# Mutating a nanobody against CutA

The target was the divalent-cation tolerance protein CutA from Hyphomicrobium: MSTNDKPPSRDIEEEPATPAGDVVMIYATFPDRSAALALGRELVEQGLAGCINVLPAMTSIYVWKGETETAEEAVLIAKLSRQGADRAVAHIVANHPYETPAVLVVPVVGGSSDYLNWVVGGTRP

The starting nanobody, numbered sequentially along its chain, was: QVQLQESGGGLVQAGGSLRLSCAVSGITFSDLMMYWYRQAPGKQRELVAIIGTRGKTLYADSAKGRFTISRDNTKNTVYLQMDNLKPEDTAVYYCNALRRRRRYWGQGTQVTVSS

Structure prediction before any mutation:
């Protein structure tokens, strides 16, 4: 049997599933909901994130100059392609009202294929 | 007592400019994150701009490229320079200060942009 029996025009190619390792979440803290939304909207509009979520309230506890401090803050969660992570981090840091903001990149180790594909497709290359 | 007093509002033609000021007293100004908000009739109050304690800034989309927030720690004052004003910028503009867990609000200053 030869390879000439295979009809090349009839092969169906599916788009490969997006591996979870191609997606990251960024965790970033903000002084309030308004700040997180303003910067989060920029990330989506500029294609730096596929989507964002804002958790409007959390309590932060930390030590600063020897004193335990408590602050009410908001959380930005951004979901994006791994390849875009450095650009997104740089944008958040440059435009963040804090001098030294918490900005962490968290790998995504699993998820639904359609959602992972959607996140990557929403992040510019 | 902490007081925030806005000034500089008024009536201006479309395409014109205004500079708003917010003078702060009764609290250490250099500890404050400073905000400008605005509220048009029948609409929710919305963020315009934020300036951090060390001068880093963040703008709402409606303000980018046209408005500039700044601060002068020697005068305990935050400013909003508004350029290329449009009728949709008509609103009461509020200054707001945040120190850790406490917010302080000004009384607001009216900005009216005529076409």
């Amino acid at each position: 049997m030869s390879t000439n029996d295979k009809p090349p025009s009839r092969d169906i190619e599916e788009e490969p599933a997006t591996p979870a390792g191609d997606v990251v979440m960024i965790y970033a803290t903000f002084p309030d909901r308004s700040a997180a939304l303003a910067l989060g909207r920029e990330l989506v509009e500029q294609g730096l994130a596929g989507c964002i979520n804002v958790l409007p309230a959390m309590t932060s506890i930390y030590v600063w100059k020897g004193e335990t401090e408590t602050a009410e803050e908001a959380v930005l969660i951004a979901k994006l392609s791994r390849q875009g992570a450095d650009r997104a981090v740089a944008h958040i840091v440059a435009n963040h009202p804090y001098e030294t903001p918490a900005v962490l990149v968290v790998p995504v180790v699993g998820g639904s294929s359609d959602y992972l594909n959607w996140v990557v497709g929403g992040t510019r290359p | 007592q902490v007081q925030l007093q806005e000034s500089g509002g008024g009536l201006v033609q479309a395409g014109g400019s205004l500079r708003l000021s917010c003078a702060v007293s009764g609290i250490t100004f250099s500890d404050l994150m400073m905000y400008w908000y605005r509220q048009a009739p029948g609409k929710q109050r919305e963020l315009v701009a934020i300036i951090g304690t060390r001068g880093k800034t963040l703008y709402a989309d409606s303000a980018k490229g046209r408005f500039t927030i700044s601060r002068d720690n020697t005068k305990n004052t935050v400013y909003l320079q508004m350029d290329n004003l449009k009728p949709e910028d008509t609103a009461v503009y509020y200054c707001n200060a945040l120190r850790r867990r406490r917010r302080y609000w000004g009384q607001g200053t009216q900005v009216t942009v005529s076409s």

Every structure and outcome below was computed, not measured in a laboratory.

## Leucine 58 to valine

The binder's Leu58, in CDR2, rested against the target's Ala35, Ala38 and Leu39. In the valine mutant, predicted recognition of the target was poorer than in the parent, here the starting design. No reliable pose emerged. Valine is shorter and may have failed to reach this hydrophobic helix face.

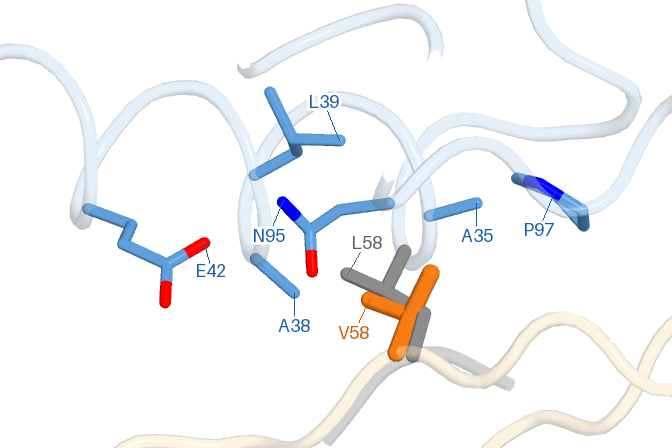
Leucine 58 to valine near target Ala35, Ala38 and Leu39, with the old side chain gray, the new one orange and target residues blue. Each close-up shows one of several predicted models, with close polar atoms joined by dashes; a bond that most other predictions lack is treated as absent in the text.

## Isoleucine 50 to tryptophan

Ile50, in CDR2, lay against the target's Ala35. For this mutant, predicted binding deteriorated sharply. The complex could not be modelled with confidence, perhaps because the bulky indole ring did not fit.

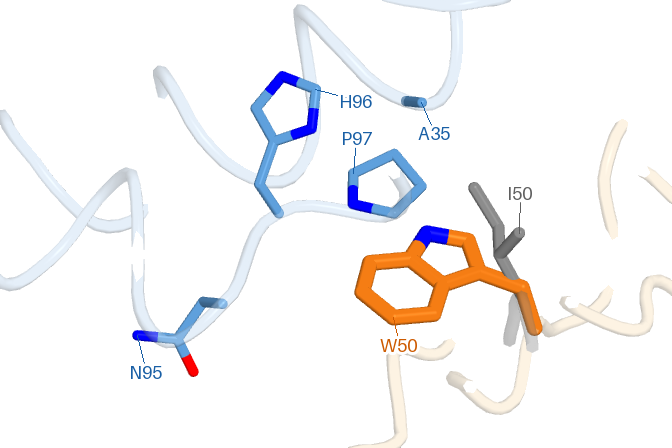
Isoleucine 50 to tryptophan near target Ala35 and Pro97.

## Methionine 33 to leucine

Met33, in CDR1, contacted the target's Pro31, Pro97 and Tyr98. With leucine in its place, binding was expected to be better, and this mutant became the parent. Leucine kept those contacts, while the binder's Ile50 and Leu58 now also reached target Pro97. A more compact, less flexible side chain may have let the hydrophobic surfaces settle closer together.

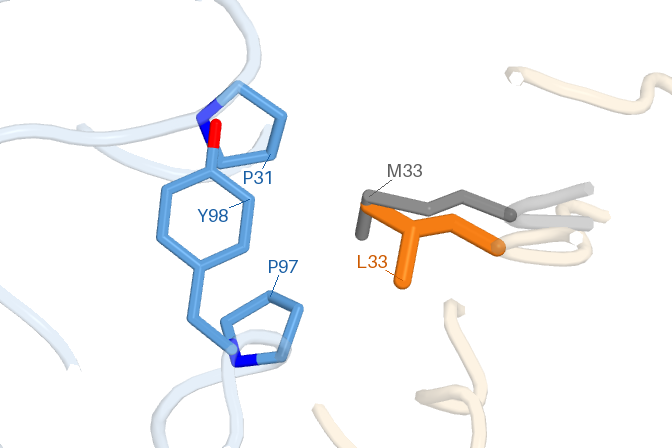
Methionine 33 to leucine near target Pro31, Pro97 and Tyr98.

## Leucine 33 to isoleucine, isoleucine 50 to glycine and tyrosine 59 to tryptophan

Leu33 and Ile50 together covered the target's Pro31, Ala35, Pro97 and Tyr98, while Tyr59, in CDR2, grazed its Ala38 and Glu42. This mutant was predicted to bind far less tightly than the parent and had no dependable pose. Glycine may have left a cavity, but the three effects could not be separated.

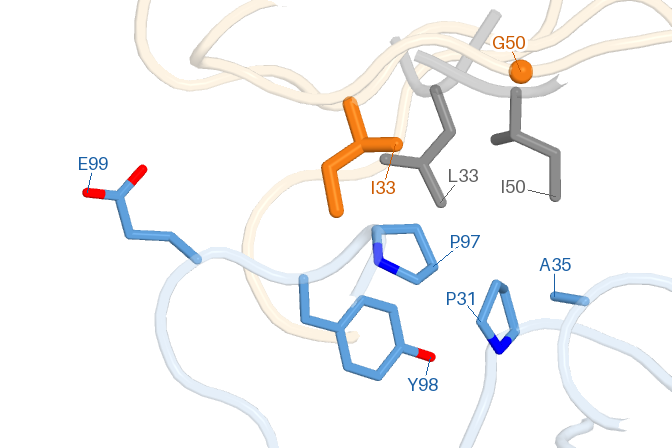
Leucine 33 to isoleucine and isoleucine 50 to glycine near target Pro31, Ala35 and Pro97.

## Arginine 103 to lysine

Arg103, in CDR3, packed against the target's Asp32 and formed a salt bridge with it. Computationally, the lysine mutant bound unfavorably compared with the parent. The salt bridge survived but the packing did not, and Leu58 lost target Pro97, although Leu98 gained target Pro31. Arginine's broad guanidinium group probably supplied a fit that charge alone could not.

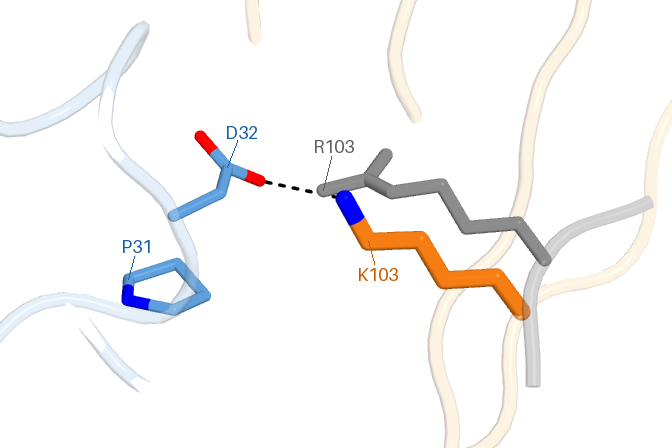
Arginine 103 to lysine near target Pro31 and Asp32.

## Leucine 58 to isoleucine

In the parent, Leu58 touched the target's Ala35, Ala38, Leu39 and Pro97. The prediction for isoleucine was much looser binding. It retained only Ala35 and Pro97. Ile50 also lost target Pro97, and Lys56 lost its hydrogen bonds to the backbone of target Val93 and His96. Like valine, isoleucine branches next to the backbone, a shape that seemed ill suited to this helix face.

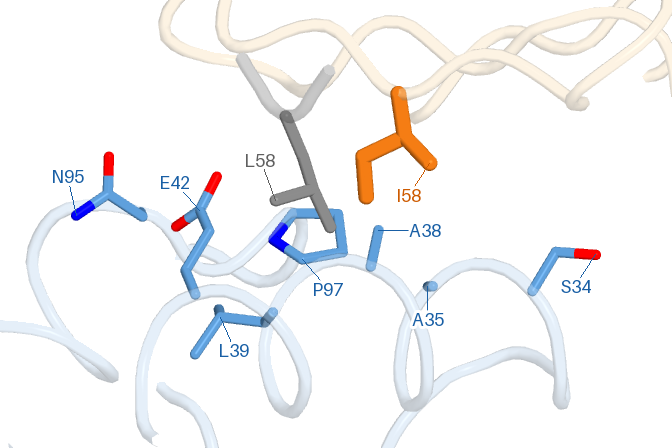
Leucine 58 to isoleucine near target Ala35, Ala38, Leu39 and Pro97.

## Arginine 54 to glutamate

Arg54, in CDR2, leaned on the target's Glu99. In the glutamate mutant, predicted recognition was about equal to that of the parent, which was kept. Glu54 still contacted Glu99 despite their like charges, and the binder's Asp61 gained a salt bridge with target Arg41. Either that bridge offset the repulsion or charge mattered little here.

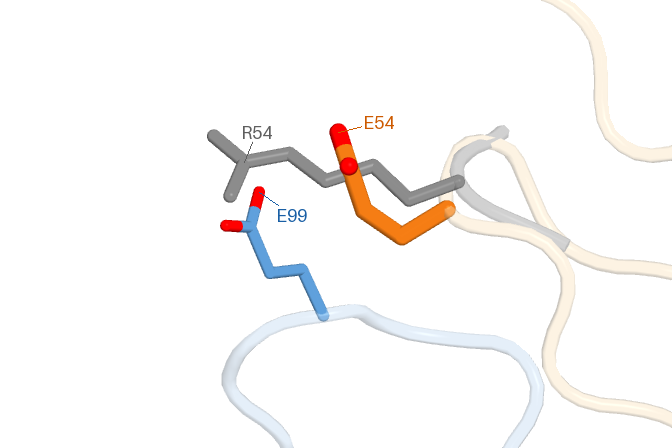
Arginine 54 to glutamate beside target Glu99.

## Arginine 100 to glycine

Arg100, in CDR3, formed a salt bridge with the target's Glu69. For the glycine mutant, modelled binding persisted essentially unchanged, and the parent stayed. Glycine only brushed target Tyr62 and Ala71, and both Ile50 and Leu58 lost target Pro97. The salt bridge appeared dispensable, as solvent-exposed ion pairs often are.

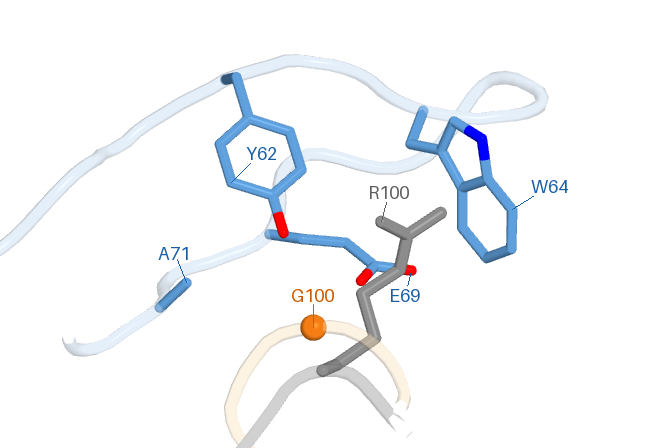
Arginine 100 to glycine near target Tyr62, Glu69 and Ala71.

## Arginine 54 to isoleucine, leucine 58 to isoleucine and arginine 100 to glycine

These binder residues had contacted, respectively, the target's Glu99, its helix face and Pro97, and its Glu69. With all three mutations, binding was expected to be poorer. Ile54 kept target Glu99 and the binder's Arg99 took over the bridge to Glu69, but Ile58 again missed target Ala38 and Leu39. Given its effect alone, Ile58 was the likeliest cause.

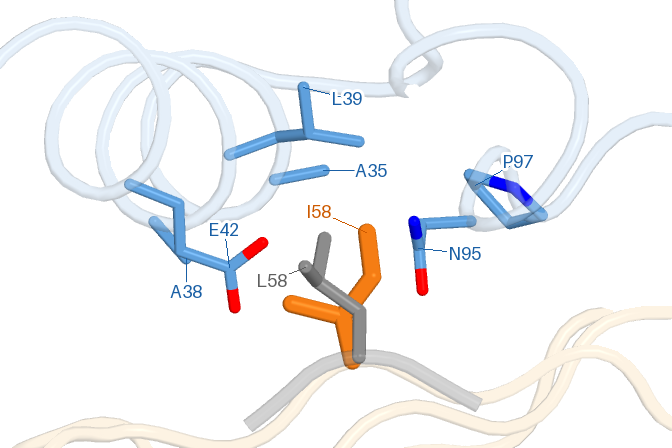
Leucine 58 to isoleucine in the triple mutant, near target Ala35, Ala38, Leu39 and Pro97.

## Leucine 33 to isoleucine, tyrosine 59 to proline and arginine 100 to glutamate

Leu33 sat against the target's Pro31, Pro97 and Tyr98, Tyr59 skimmed its helix, and Arg100 paired with its Glu69. This mutant was predicted to bind much less tightly than the parent, and its placement was uncertain. Altered branching at 33, a backbone distorted by proline or repulsion from target Glu69 could each have contributed.

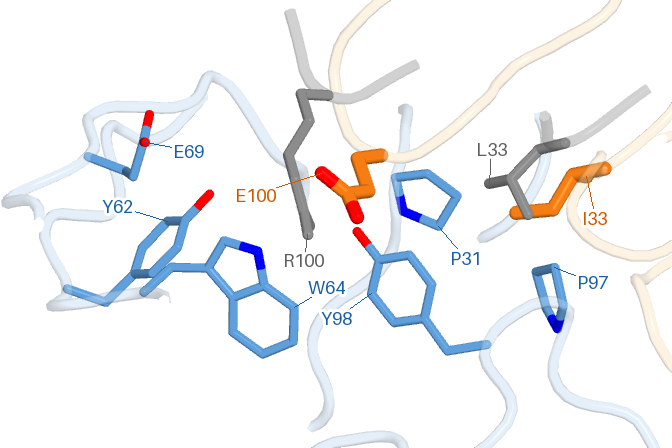
Leucine 33 to isoleucine and arginine 100 to glutamate near target Pro31, Glu69 and Tyr98.

## Lysine 56 to arginine, threonine 57 to asparagine and leucine 58 to serine

In CDR2, Lys56 hydrogen-bonded to the backbone of the target's Val93, His96 and Tyr98, Thr57 grazed its Asn95, and Leu58 covered its helix face. Computationally, the mutant bound very unfavorably compared with the parent, with no trustworthy pose. Arginine may have fitted the backbone site poorly and serine offered little hydrophobic surface, but neither was tested alone.

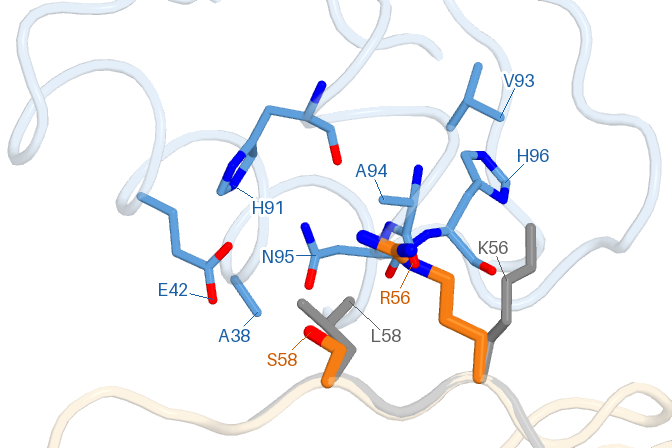
Lysine 56 to arginine and leucine 58 to serine, laid onto the parent's pose, near target Ala38, Val93 and His96.

## Tyrosine 35 to asparagine, threonine 53 to tyrosine and lysine 56 to tyrosine

Tyr35, in CDR1, hydrogen-bonded to the target's Asp32. In CDR2, Thr53 lightly touched its Pro97 and Glu99, and Lys56 engaged its backbone. The prediction was far looser binding. No convincing pose was found, plausibly because the polar contacts were disrupted or the new rings crowded the target loop.

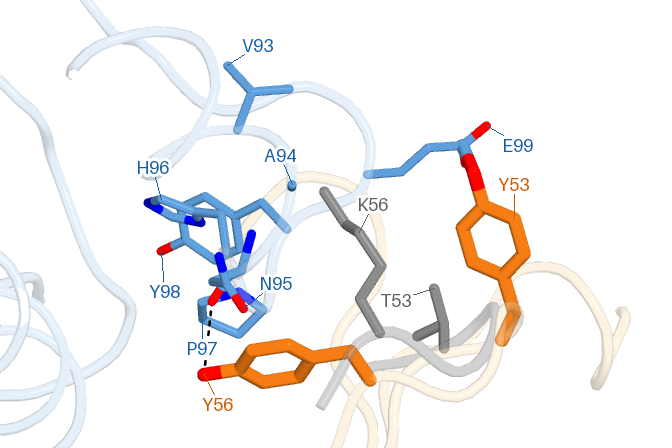
Lysine 56 to tyrosine and threonine 53 to tyrosine near target Val93, His96, Tyr98 and Glu99.

## Threonine 53 to isoleucine

Thr53 made only glancing contact with the target's Pro97 and Glu99. In the isoleucine mutant, predicted recognition was far poorer than in the parent. Ile53 still grazed Pro97, but Ile50 lost that residue, and Lys56 lost its bonds to the backbone of target His96 and Tyr98. A larger, wholly nonpolar group near the acidic Glu99 may have displaced CDR2.

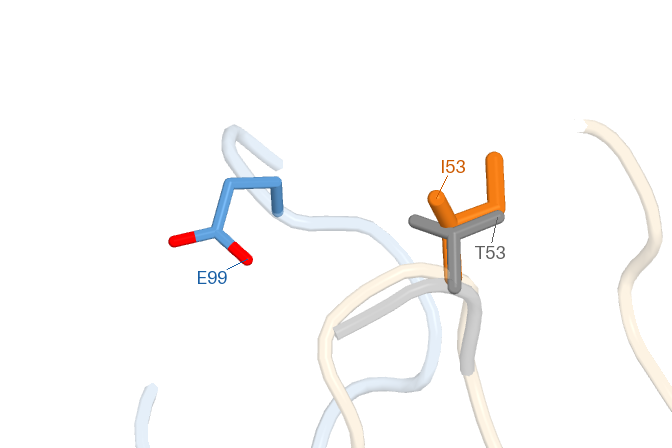
Threonine 53 to isoleucine beside target Glu99.

## Tyrosine 35 to leucine

Tyr35 both packed against the target's Asp32 and hydrogen-bonded to it. For the leucine mutant, computed binding deteriorated severely. Leu35 made no lasting contact. Although the binder's Tyr37 picked up a bond to Asp32, Leu33 lost target Pro31, Arg54 lost target Glu99, and Lys56 lost its bond to target Tyr98. Tyrosine's reach and hydroxyl probably helped position the whole interface.

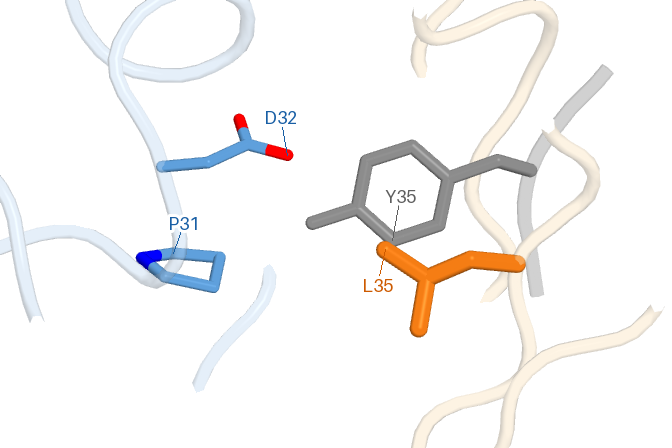
Tyrosine 35 to leucine near target Pro31 and Asp32.

## Threonine 53 to arginine

Thr53 lay at the fringe of the target's Pro97 and Glu99. With arginine there, binding was expected to be comparable, and the parent was retained. Arg53 formed a salt bridge with Glu99, while Leu58 lost target Pro97. Set beside isoleucine, this suggested that the position tolerated a larger side chain if it was flexible and polar.

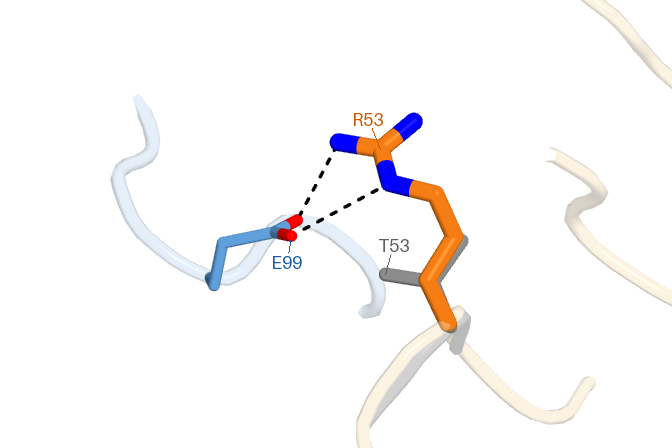
Threonine 53 to arginine beside target Glu99.

## Leucine 98 to lysine, arginine 100 to glycine and arginine 102 to alanine

In CDR3, Leu98 brushed the target's Pro31 and Asp32, Arg100 paired with its Glu69, and Arg102 had no stable partner. This mutant was predicted to bind far more tightly than the parent and replaced it.

Lys98 packed against target Pro31 and hydrogen-bonded to the backbone of target Glu72. Gly100 skimmed the target strands, and Ala102 made no steady contact. The binder's Asp31 gained packing with target Trp64 and a salt bridge with target Lys65, while target Pro97 lost Leu33 but gained Lys56. Removing two arginines may have let CDR3 settle so that lysine could reach the strand. Glycine alone had changed little, however, and neither other mutation was isolated.

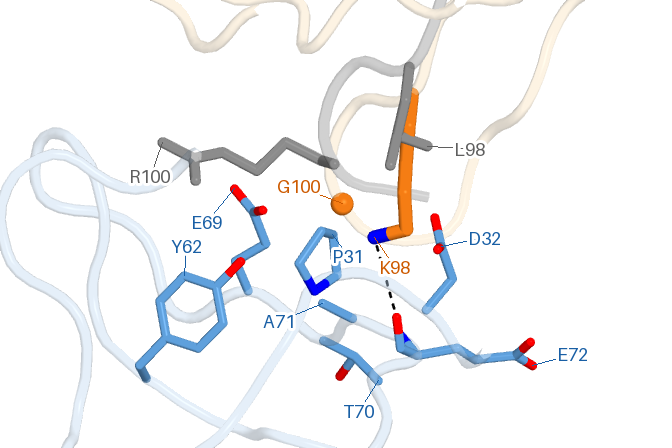
Arginine 100 to glycine and leucine 98 to lysine near target Pro31, Glu69 and Glu72.

## The final design and the target's preferences

The best design combined methionine 33 to leucine with the last three CDR3 mutations. It had a confidently modelled interface and was predicted to bind far better than the starting nanobody.

Its sequence was: QVQLQESGGGLVQAGGSLRLSCAVSGITFSDLLMYWYRQAPGKQRELVAIIGTRGKTLYADSAKGRFTISRDNTKNTVYLQMDNLKPEDTAVYYCNAKRGRARYWGQGTQVTVSS

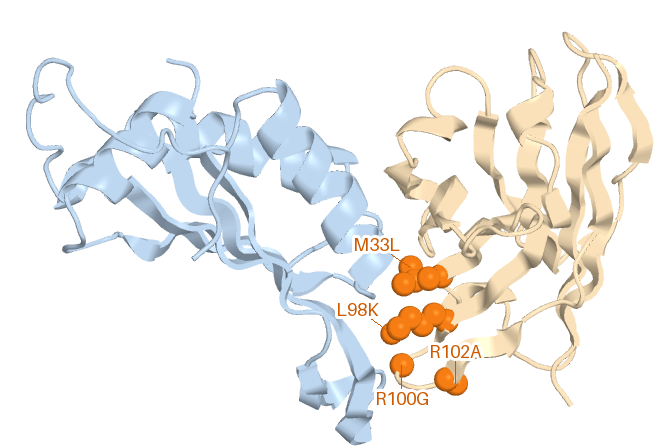
The final complex, with the target pale blue, the binder pale orange and side chains differing from the start as orange spheres.

The predictions favored a closely fitted hydrophobic core, with binder Leu33 on target Pro31 and Tyr98, Ile50 on target Ala35 and Pro97, and Leu58 along the target helix. Around it, they favored Tyr35 and Arg103 at target Asp32, and Lys56 donating hydrogen bonds to the target backbone, although Lys56 was never mutated alone. In CDR3 they favored Lys98, Gly100 and Ala102 as a set, with Arg99 pairing with target Glu69 and the CDR1 residue Asp31 with target Lys65.

The predictions disfavored valine or isoleucine at binder position 58, tryptophan at 50, isoleucine at 53, leucine at 35 and lysine at 103. Changes of charge at 53, 54 and 100 could be tolerated but brought no gain by themselves, so side-chain shape and well-placed hydrogen bonds appeared to count for more than extra salt bridges.